Our target is a DUF3168 domain-containing protein from the gut bacterium Bacteroides thetaiotaomicron.

Here is its sequence: MSHYEASKEIRGVLLDDASIMEAVGDNVFPLVADEGTEGDYITLQRDGFIQDTTKMGVARRDPYVYVCVVSADSQRSQDIAGLVVKALEGRYTDPEMEIRLEDDTEEYEAGKYIQVMKFLVRL

And here is our starting binder, a nanobody of 123 residues: QLQLVESGGGLVQAGGSLRLSCTASGFSKTMGWFRQGPGKEREFVASIYVKLGLIYYADSVKGRFTISRDNAKNTLYLQMNSLKSEDTAVYYCAAANRFLFYGDLPPENFDYWGKGTRVTVSS

The two are predicted to dock like this:
């Protein structure tokens, strides 16, 4: 799998998760939420990678994917972030990857509570 | 309030490199670089979400410019490589005390500004 595909794969995992679907439905967006989106939502963006190189050149690139949970309710934002971590962390076989939460933080902006999660995708 | 002081501007030949610095008097959640060429509006160049390292670049500089930060010195950098004549501008350091989503990077969303440092790229 190319490291450019990590956001698409993560979005697929979230959309296939029953608890995520119950919490936000189809409101899982690359980069920017659709205009007019109502309720809680999730955005995701790939940014940066860890590069592993050998004498033979670049061996692999392990991308970071940032996942943001946005809610008008603080507890909801935290609850949904927990569902995201539970849905994403682990080892996968199709495609072959391992997803790990590396860091996170909470933000508040324009009446919304935002959980910002930094995931490393090992390919 | 928060003060931002840029340095490192100057005259450089096309294809050359230059590193800009911005020293901040305090913490800010988002820091970035803007530029204003002769007779043009101020335009976004690059930004960093300080806590988690999420970075954005304008398309016109992606691959040539690198934003980075030294947390110990509270200093923001812009490494500019492969400079072109169209990069000639006054470069401004900017900061916002909030998390900014992709697409929320226009100048009016930044609360603090430096006085600018001039970069001239000669043919």
């Amino acid at each position: 799998m190319s490291h450019y595909e990590a956001s698409k794969e993560i979005r697929g995992v979230l959309l296939d998760d029953a608890s995520i679907m119950e919490a936000v439905g189809d409101n899982v967006f690359p980069l920017v939420a659709d205009e007019g989106t109502e309720g809680d939502y999730i955005t995701l963006q790939r940014d940066g990678f860890i590069q592993d190189t050998t004498k033979m050149g670049v061996a692999r690139r392990d991308p970071y994917v940032y996942v943001c949970v946005v809610s008008a309710d603080s507890q909801r934002s935290q609850d949904i972030a927990g569902l995201v971590v539970k849905a994403l962390e682990g080892r996968y076989t199709d495609p072959e990857m391992e997803i790990r939460l590396e860091d996170d933080t909470e933000e508040y902006e324009a009446g919304k509570y935002i959980q910002v999660m930094k995931f490393l995708v090992r390919l | 309030q928060l003060q931002l002081v840029e340095s490192g501007g100057g005259l450089v030949q096309a294809g050359g490199s230059l590193r800009l610095s911005c020293t901040a008097s305090g913490f800010s959640k988002t820091m970035g670089w803007f530029r204003q060429g002769p007779g043009k509006e101020r335009e976004f160049v690059a930004s960093i979400y300080v806590k988690l390292g999420l970075i954005y670049y304008a398309d016109s500089v992606k691959g040539r410019f690198t934003i980075s930060r030294d947390n110990a010195k509270n200093t923001l950098y812009l490494q500019m490589n492969s400079l072109k004549s169209e990069d000639t501008a006054v470069y401004y350091c900017a900061a916002a005390n909030r998390f900014l989503f992709y697409g929320d990077l226009p100048p009016e969303n930044f609360d603090y500004w430096g006085k600018g440092t001039r970069v001239t790229v000669s043919s």

The site lies mostly on strands, where the target's Y66, C68, V70, I114 and V116 offer nonpolar surface alongside the polar Q45 and T105 and the charged E107, E109 and K118. Loops add residues such as L31, V32 and D47.

Every substitution is in the binder, and numbering is sequential along each chain, with no antibody scheme. All the structures and binding effects here come from computation, not measurement.

## Design 1: K51V and F101V

The prediction for K51V with F101V is strongly unfavorable for binding. In the starting binder, K51 hydrogen-bonds to target T105, while F101 rests against the target's C68, V70 and I114. Valine offers neither lysine's polar tip nor phenylalanine's reach, which may be why no reliable bound structure emerges.

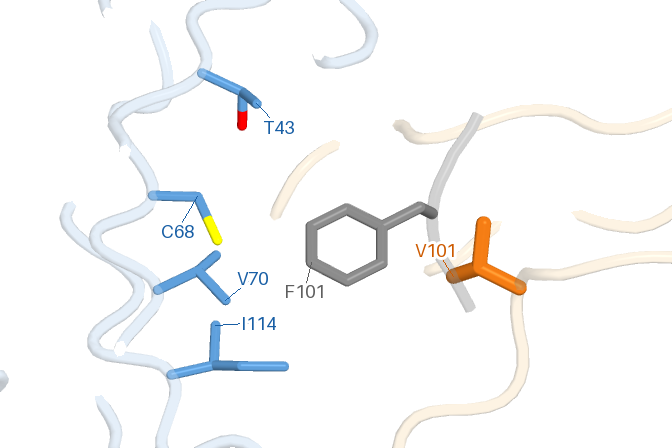
F101V near target C68, V70 and I114, with the old side chain gray, the new one orange and target residues blue. Dashes in these pictures mark polar contacts in a single prediction; a bond that most other predictions lack is treated as absent in the text.

## Design 2: L52I and Y102D

Compared with the start, the L52I and Y102D variant is predicted to bind far worse. Binder L52 nestles against target D103, D104, T105 and V116, whereas Y102 only grazes the target. The variant cannot be placed with confidence. Isoleucine's earlier branch may fit poorly, though the new charge could also matter.

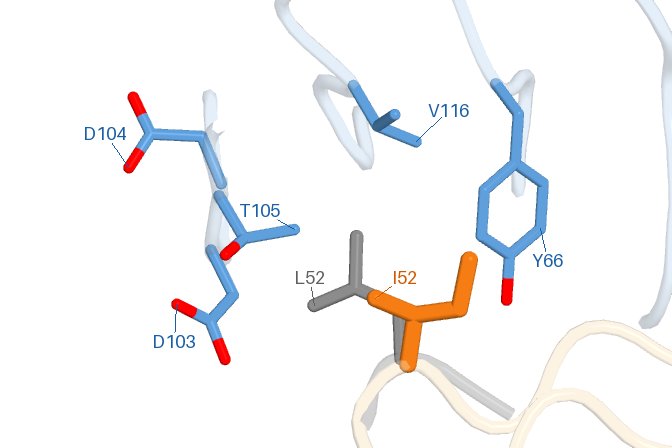
L52I, laid onto the earlier design's pose, with target Y66, D103, D104, T105 and V116.

## Design 3: Y49H and L54S

For binding, Y49H with L54S is computed to be highly detrimental. Binder Y49 hydrogen-bonds to target E107, and L54 leans on target D47 and Y66. Both replacements are smaller and probably cover less surface, but we have no dependable complex to inspect.

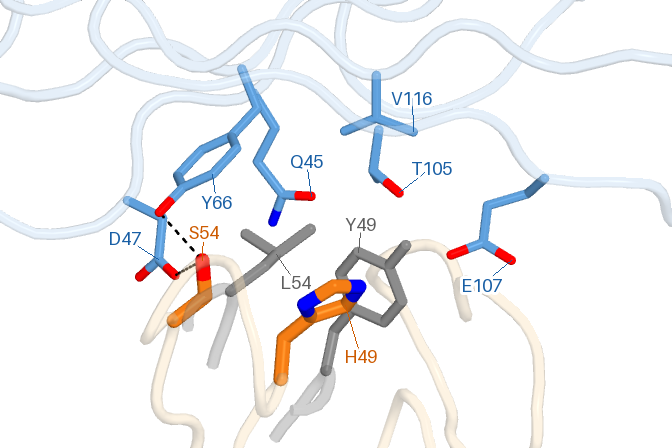
L54S and Y49H with target D47, Y66, T105 and E107.

## Design 4: L52H and F101L

Relative to the start, L52H with F101L seems, in the model, to strongly disfavor complex formation. No convincing binding arrangement is found. Histidine brings a polar ring where leucine met target V116, and leucine at 101 may incompletely cover target C68, V70 and I114.

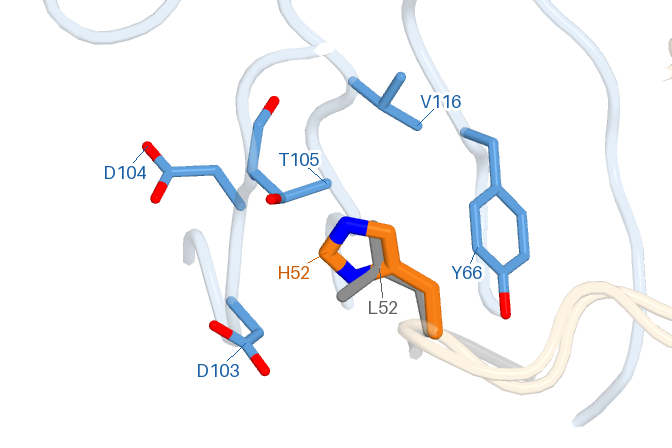
L52H, laid onto the earlier design's pose, with target Y66, D103, T105 and V116.

## Design 5: G53E and L54M

Swapping in G53E and L54M is expected to make a much stronger binder. Where glycine hardly reached the target, E53 makes a backbone hydrogen bond to target Y66. M54 keeps leucine's contact with that tyrosine and trades target D47 for Q45. Flexible methionine may settle better here, though we cannot divide the credit. We carry both forward.

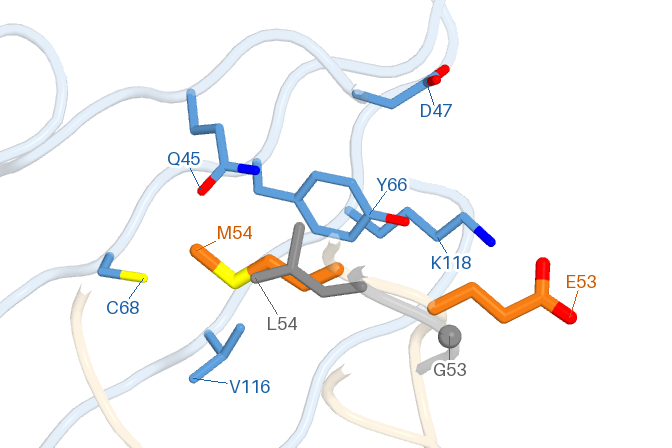
L54M and G53E with target Q45, D47, Y66 and K118.

## Design 6: K51P and L52T

For K51P with L52T, the predicted effect on binding is very unfavorable. The binder's placement becomes uncertain. Proline cannot reproduce lysine's hydrogen bond to target T105, and it may distort the neighboring backbone, where L52 bonds to target Y66 and K118. Threonine also offers less nonpolar surface than leucine.

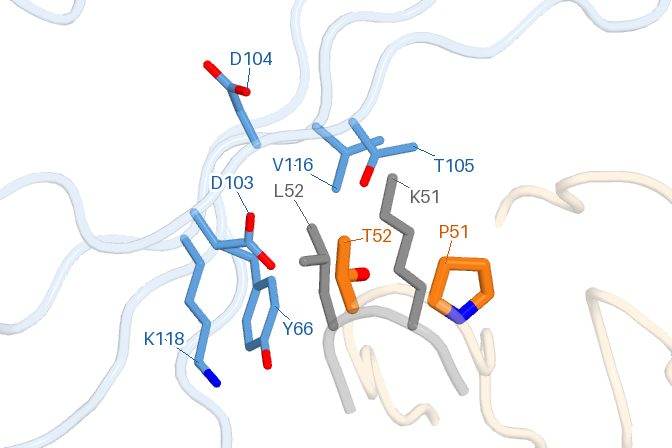
L52T and K51P with target Y66, T105, V116 and K118.

## Design 7: Y49W and L52Y

Set against the best design so far, the Y49W and L52Y variant has far worse modelled binding. The original residues both lie along the target strand carrying T105. Larger aromatics might crowd that strand, although without a trustworthy structure this remains a guess.

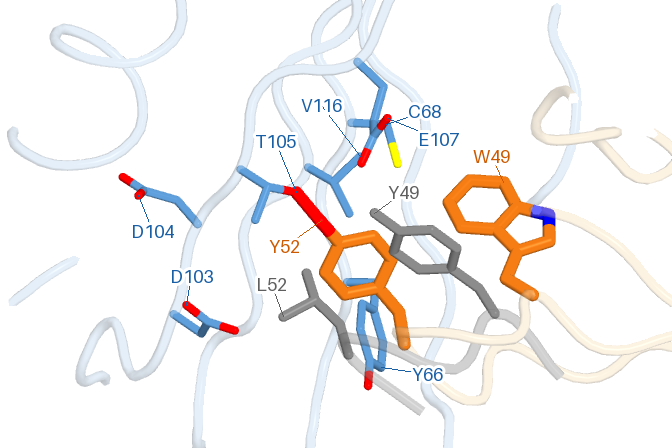
L52Y and Y49W with target D103, D104, T105, E107 and V116.

## Design 8: R98S and F99L

R98S with F99L is predicted to be very harmful to binding. Serine loses arginine's salt bridge to target E109. L99 still touches target E107 and I114 and adds a backbone hydrogen bond to E109, but gives up V116. The binder shifts, and its F101 leaves target V70 and I114. New salt bridges from binder K29 and K51 apparently cannot compensate.

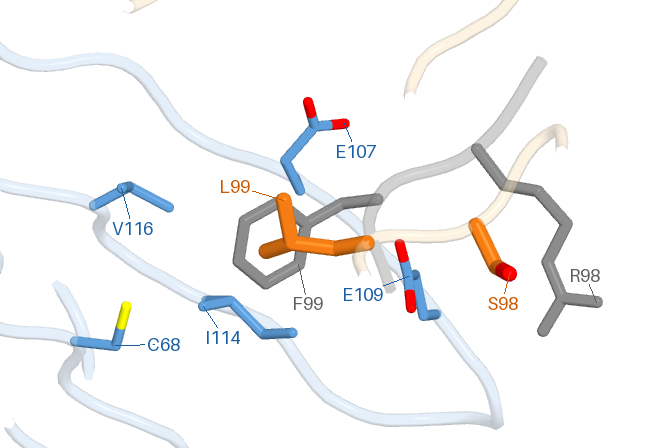
F99L and R98S with target E107, E109, I114 and V116.

## Design 9: L52V and Y102E

Relative to the best design so far, L52V with Y102E appears to make the modelled complex much less favorable. V52 contacts target Y66 and D103 but loses D104, T105, V116 and the backbone bond to K118. E102 touches target V32, as tyrosine did. This suggests that valine is too short, without clearing the glutamate of blame.

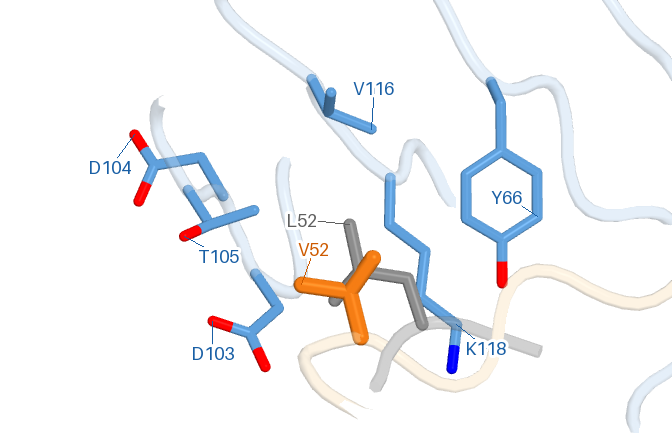
L52V with target Y66, D103, D104, T105, V116 and K118.

## Design 10: M54L and G103D

Introducing M54L and G103D is expected to leave a weaker binder. Leucine returns to target D47 and Y66, giving up Q45, while the binder's new D103 rests on target V32, which glycine only brushed. That fits a preference for methionine, although a charge beside valine could also cost something. We stay with design 5.

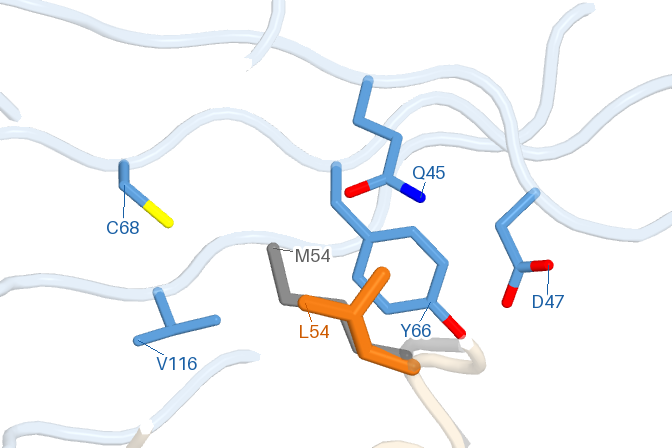
M54L with target Q45, D47 and Y66.

## Design 11: I55P and A96T

The computed effect of I55P with A96T on binding is favorable. P55 keeps the backbone hydrogen bond to target Q45 and moves from target F49 to D47 and Y66. Position 96 makes no persistent contact either way. Elsewhere, binder K51 and E53 gain salt bridges to target E107 and K118, respectively, and M54 reaches target V116, while Y56 loses its hydrogen bond to target Q45. Proline may hold the loop in a suitable shape. Both substitutions stay.

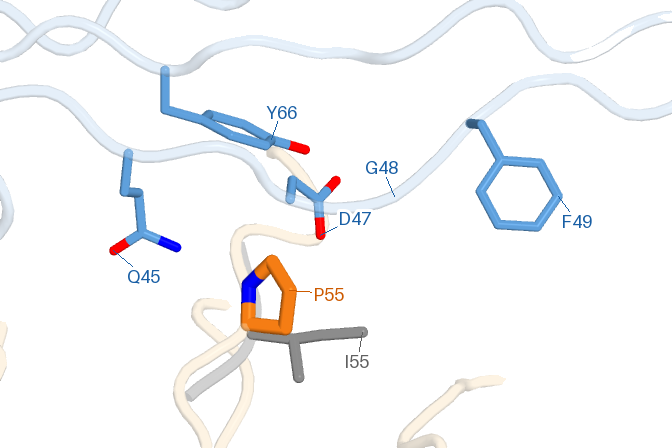
I55P with target Q45, D47, F49 and Y66.

## Design 12: E53D and P106R

Compared with the best design so far, the E53D and P106R variant is predicted to bind better. D53 retains the backbone bond to target Y66 but loses the salt bridge to K118. Position 106 has no lasting target contact before or after, and binder F101 adds contact with target E109. These contacts do not really explain the gain. We keep both substitutions.

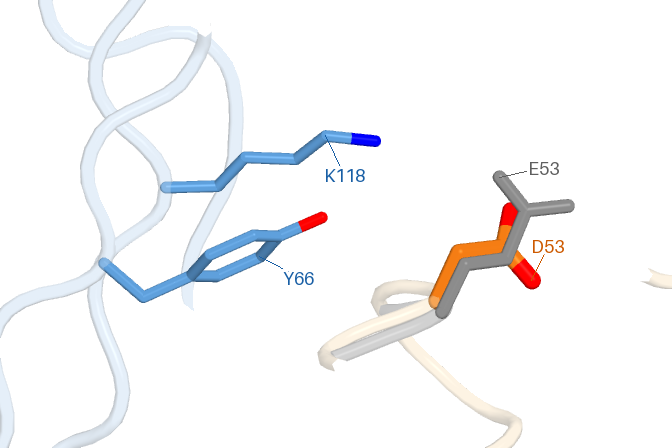
E53D with target Y66 and K118.

## Design 13: K51N and F101Y

For binding, K51N with F101Y is modelled as severely detrimental, and no reliable complex emerges. Neutral asparagine cannot replace lysine's salt bridge to target E107. Tyrosine adds a hydroxyl to the ring that lay against target V70 and I114, where a polar group may be costly to bury.

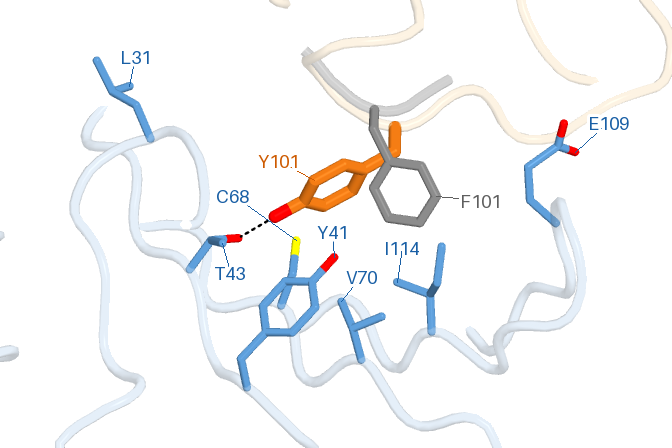
F101Y with target Y41, V70, E109 and I114.

## Design 14: M54W and F101N

Against the best design so far, M54W with F101N is predicted to strongly disfavor complex formation. Tryptophan keeps methionine's target partners, Q45, Y66, C68 and V116. Asparagine, however, loses phenylalanine's hold on target V70, E109 and I114. That looks the likelier cause, though binder P55 also loses its backbone bond to target Q45.

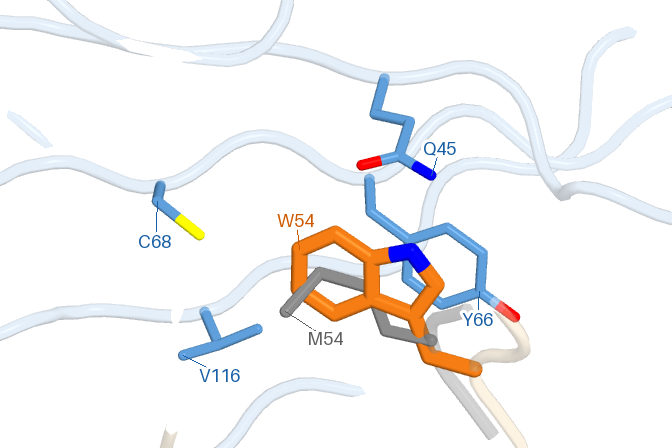
M54W with target Q45, Y66, C68 and V116.

## Design 15: P55E and F99N

Swapping in P55E and F99N is expected to give a much weaker binder, with no well-defined position on the target. Glutamate removes proline's constraint and could repel target D47. Asparagine is probably too small and polar to replace a ring spanning target E107, I114 and V116.

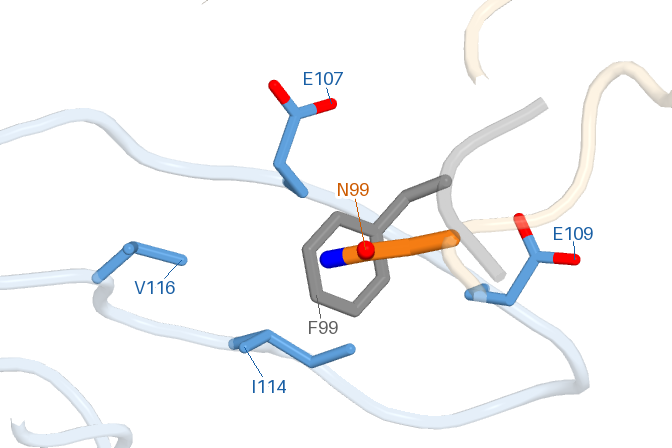
F99N with target E107, E109, I114 and V116.

## What this target asks of a binder

The overall best is design 12, predicted to bind far better than the start, with a confidently modelled interface. It carries G53D, L54M, I55P, A96T and P106R.

Here is its sequence: QLQLVESGGGLVQAGGSLRLSCTASGFSKTMGWFRQGPGKEREFVASIYVKLDMPYYADSVKGRFTISRDNAKNTLYLQMNSLKSEDTAVYYCAATNRFLFYGDLRPENFDYWGKGTRVTVSS

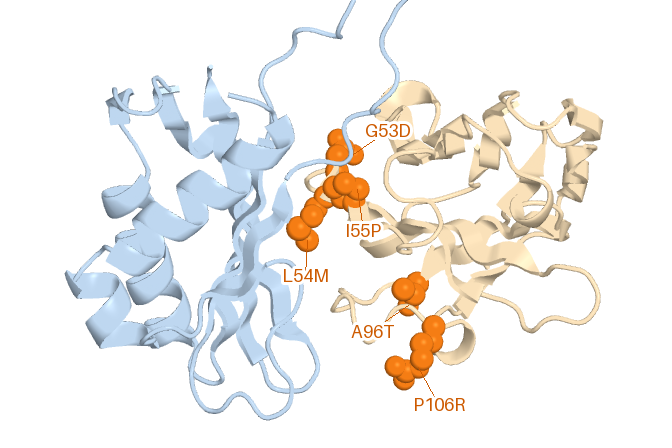
The whole final complex, with the target pale blue, the binder pale orange and side chains that differ from the start as orange spheres.

So what do the predictions favor? Substitutions come in pairs throughout, so each positional preference is an inference. First, they favor phenylalanines at binder positions 99 and 101, covering the target's V70, I114 and V116.

Second, they favor a closely fitted binder loop. Leucine at 52 lies along target D103 to T105, flexible methionine at 54 spans target Q45, Y66, C68 and V116, and the best design has aspartate at 53 and proline at 55. Backbone hydrogen bonds tie this loop to target Q45, Y66 and K118.

Third, they favor keeping partners for the target's acids: binder K29, K51 and the hydrogen-bonding Y49 for E107, and binder R98 for E109.

The predictions argue against reshaping binder L52, shrinking either phenylalanine or making it polar, and removing the positive charges at 51 and 98. Nor do they reward every salt bridge, so extra charge pairs look like a poor trade for close nonpolar packing.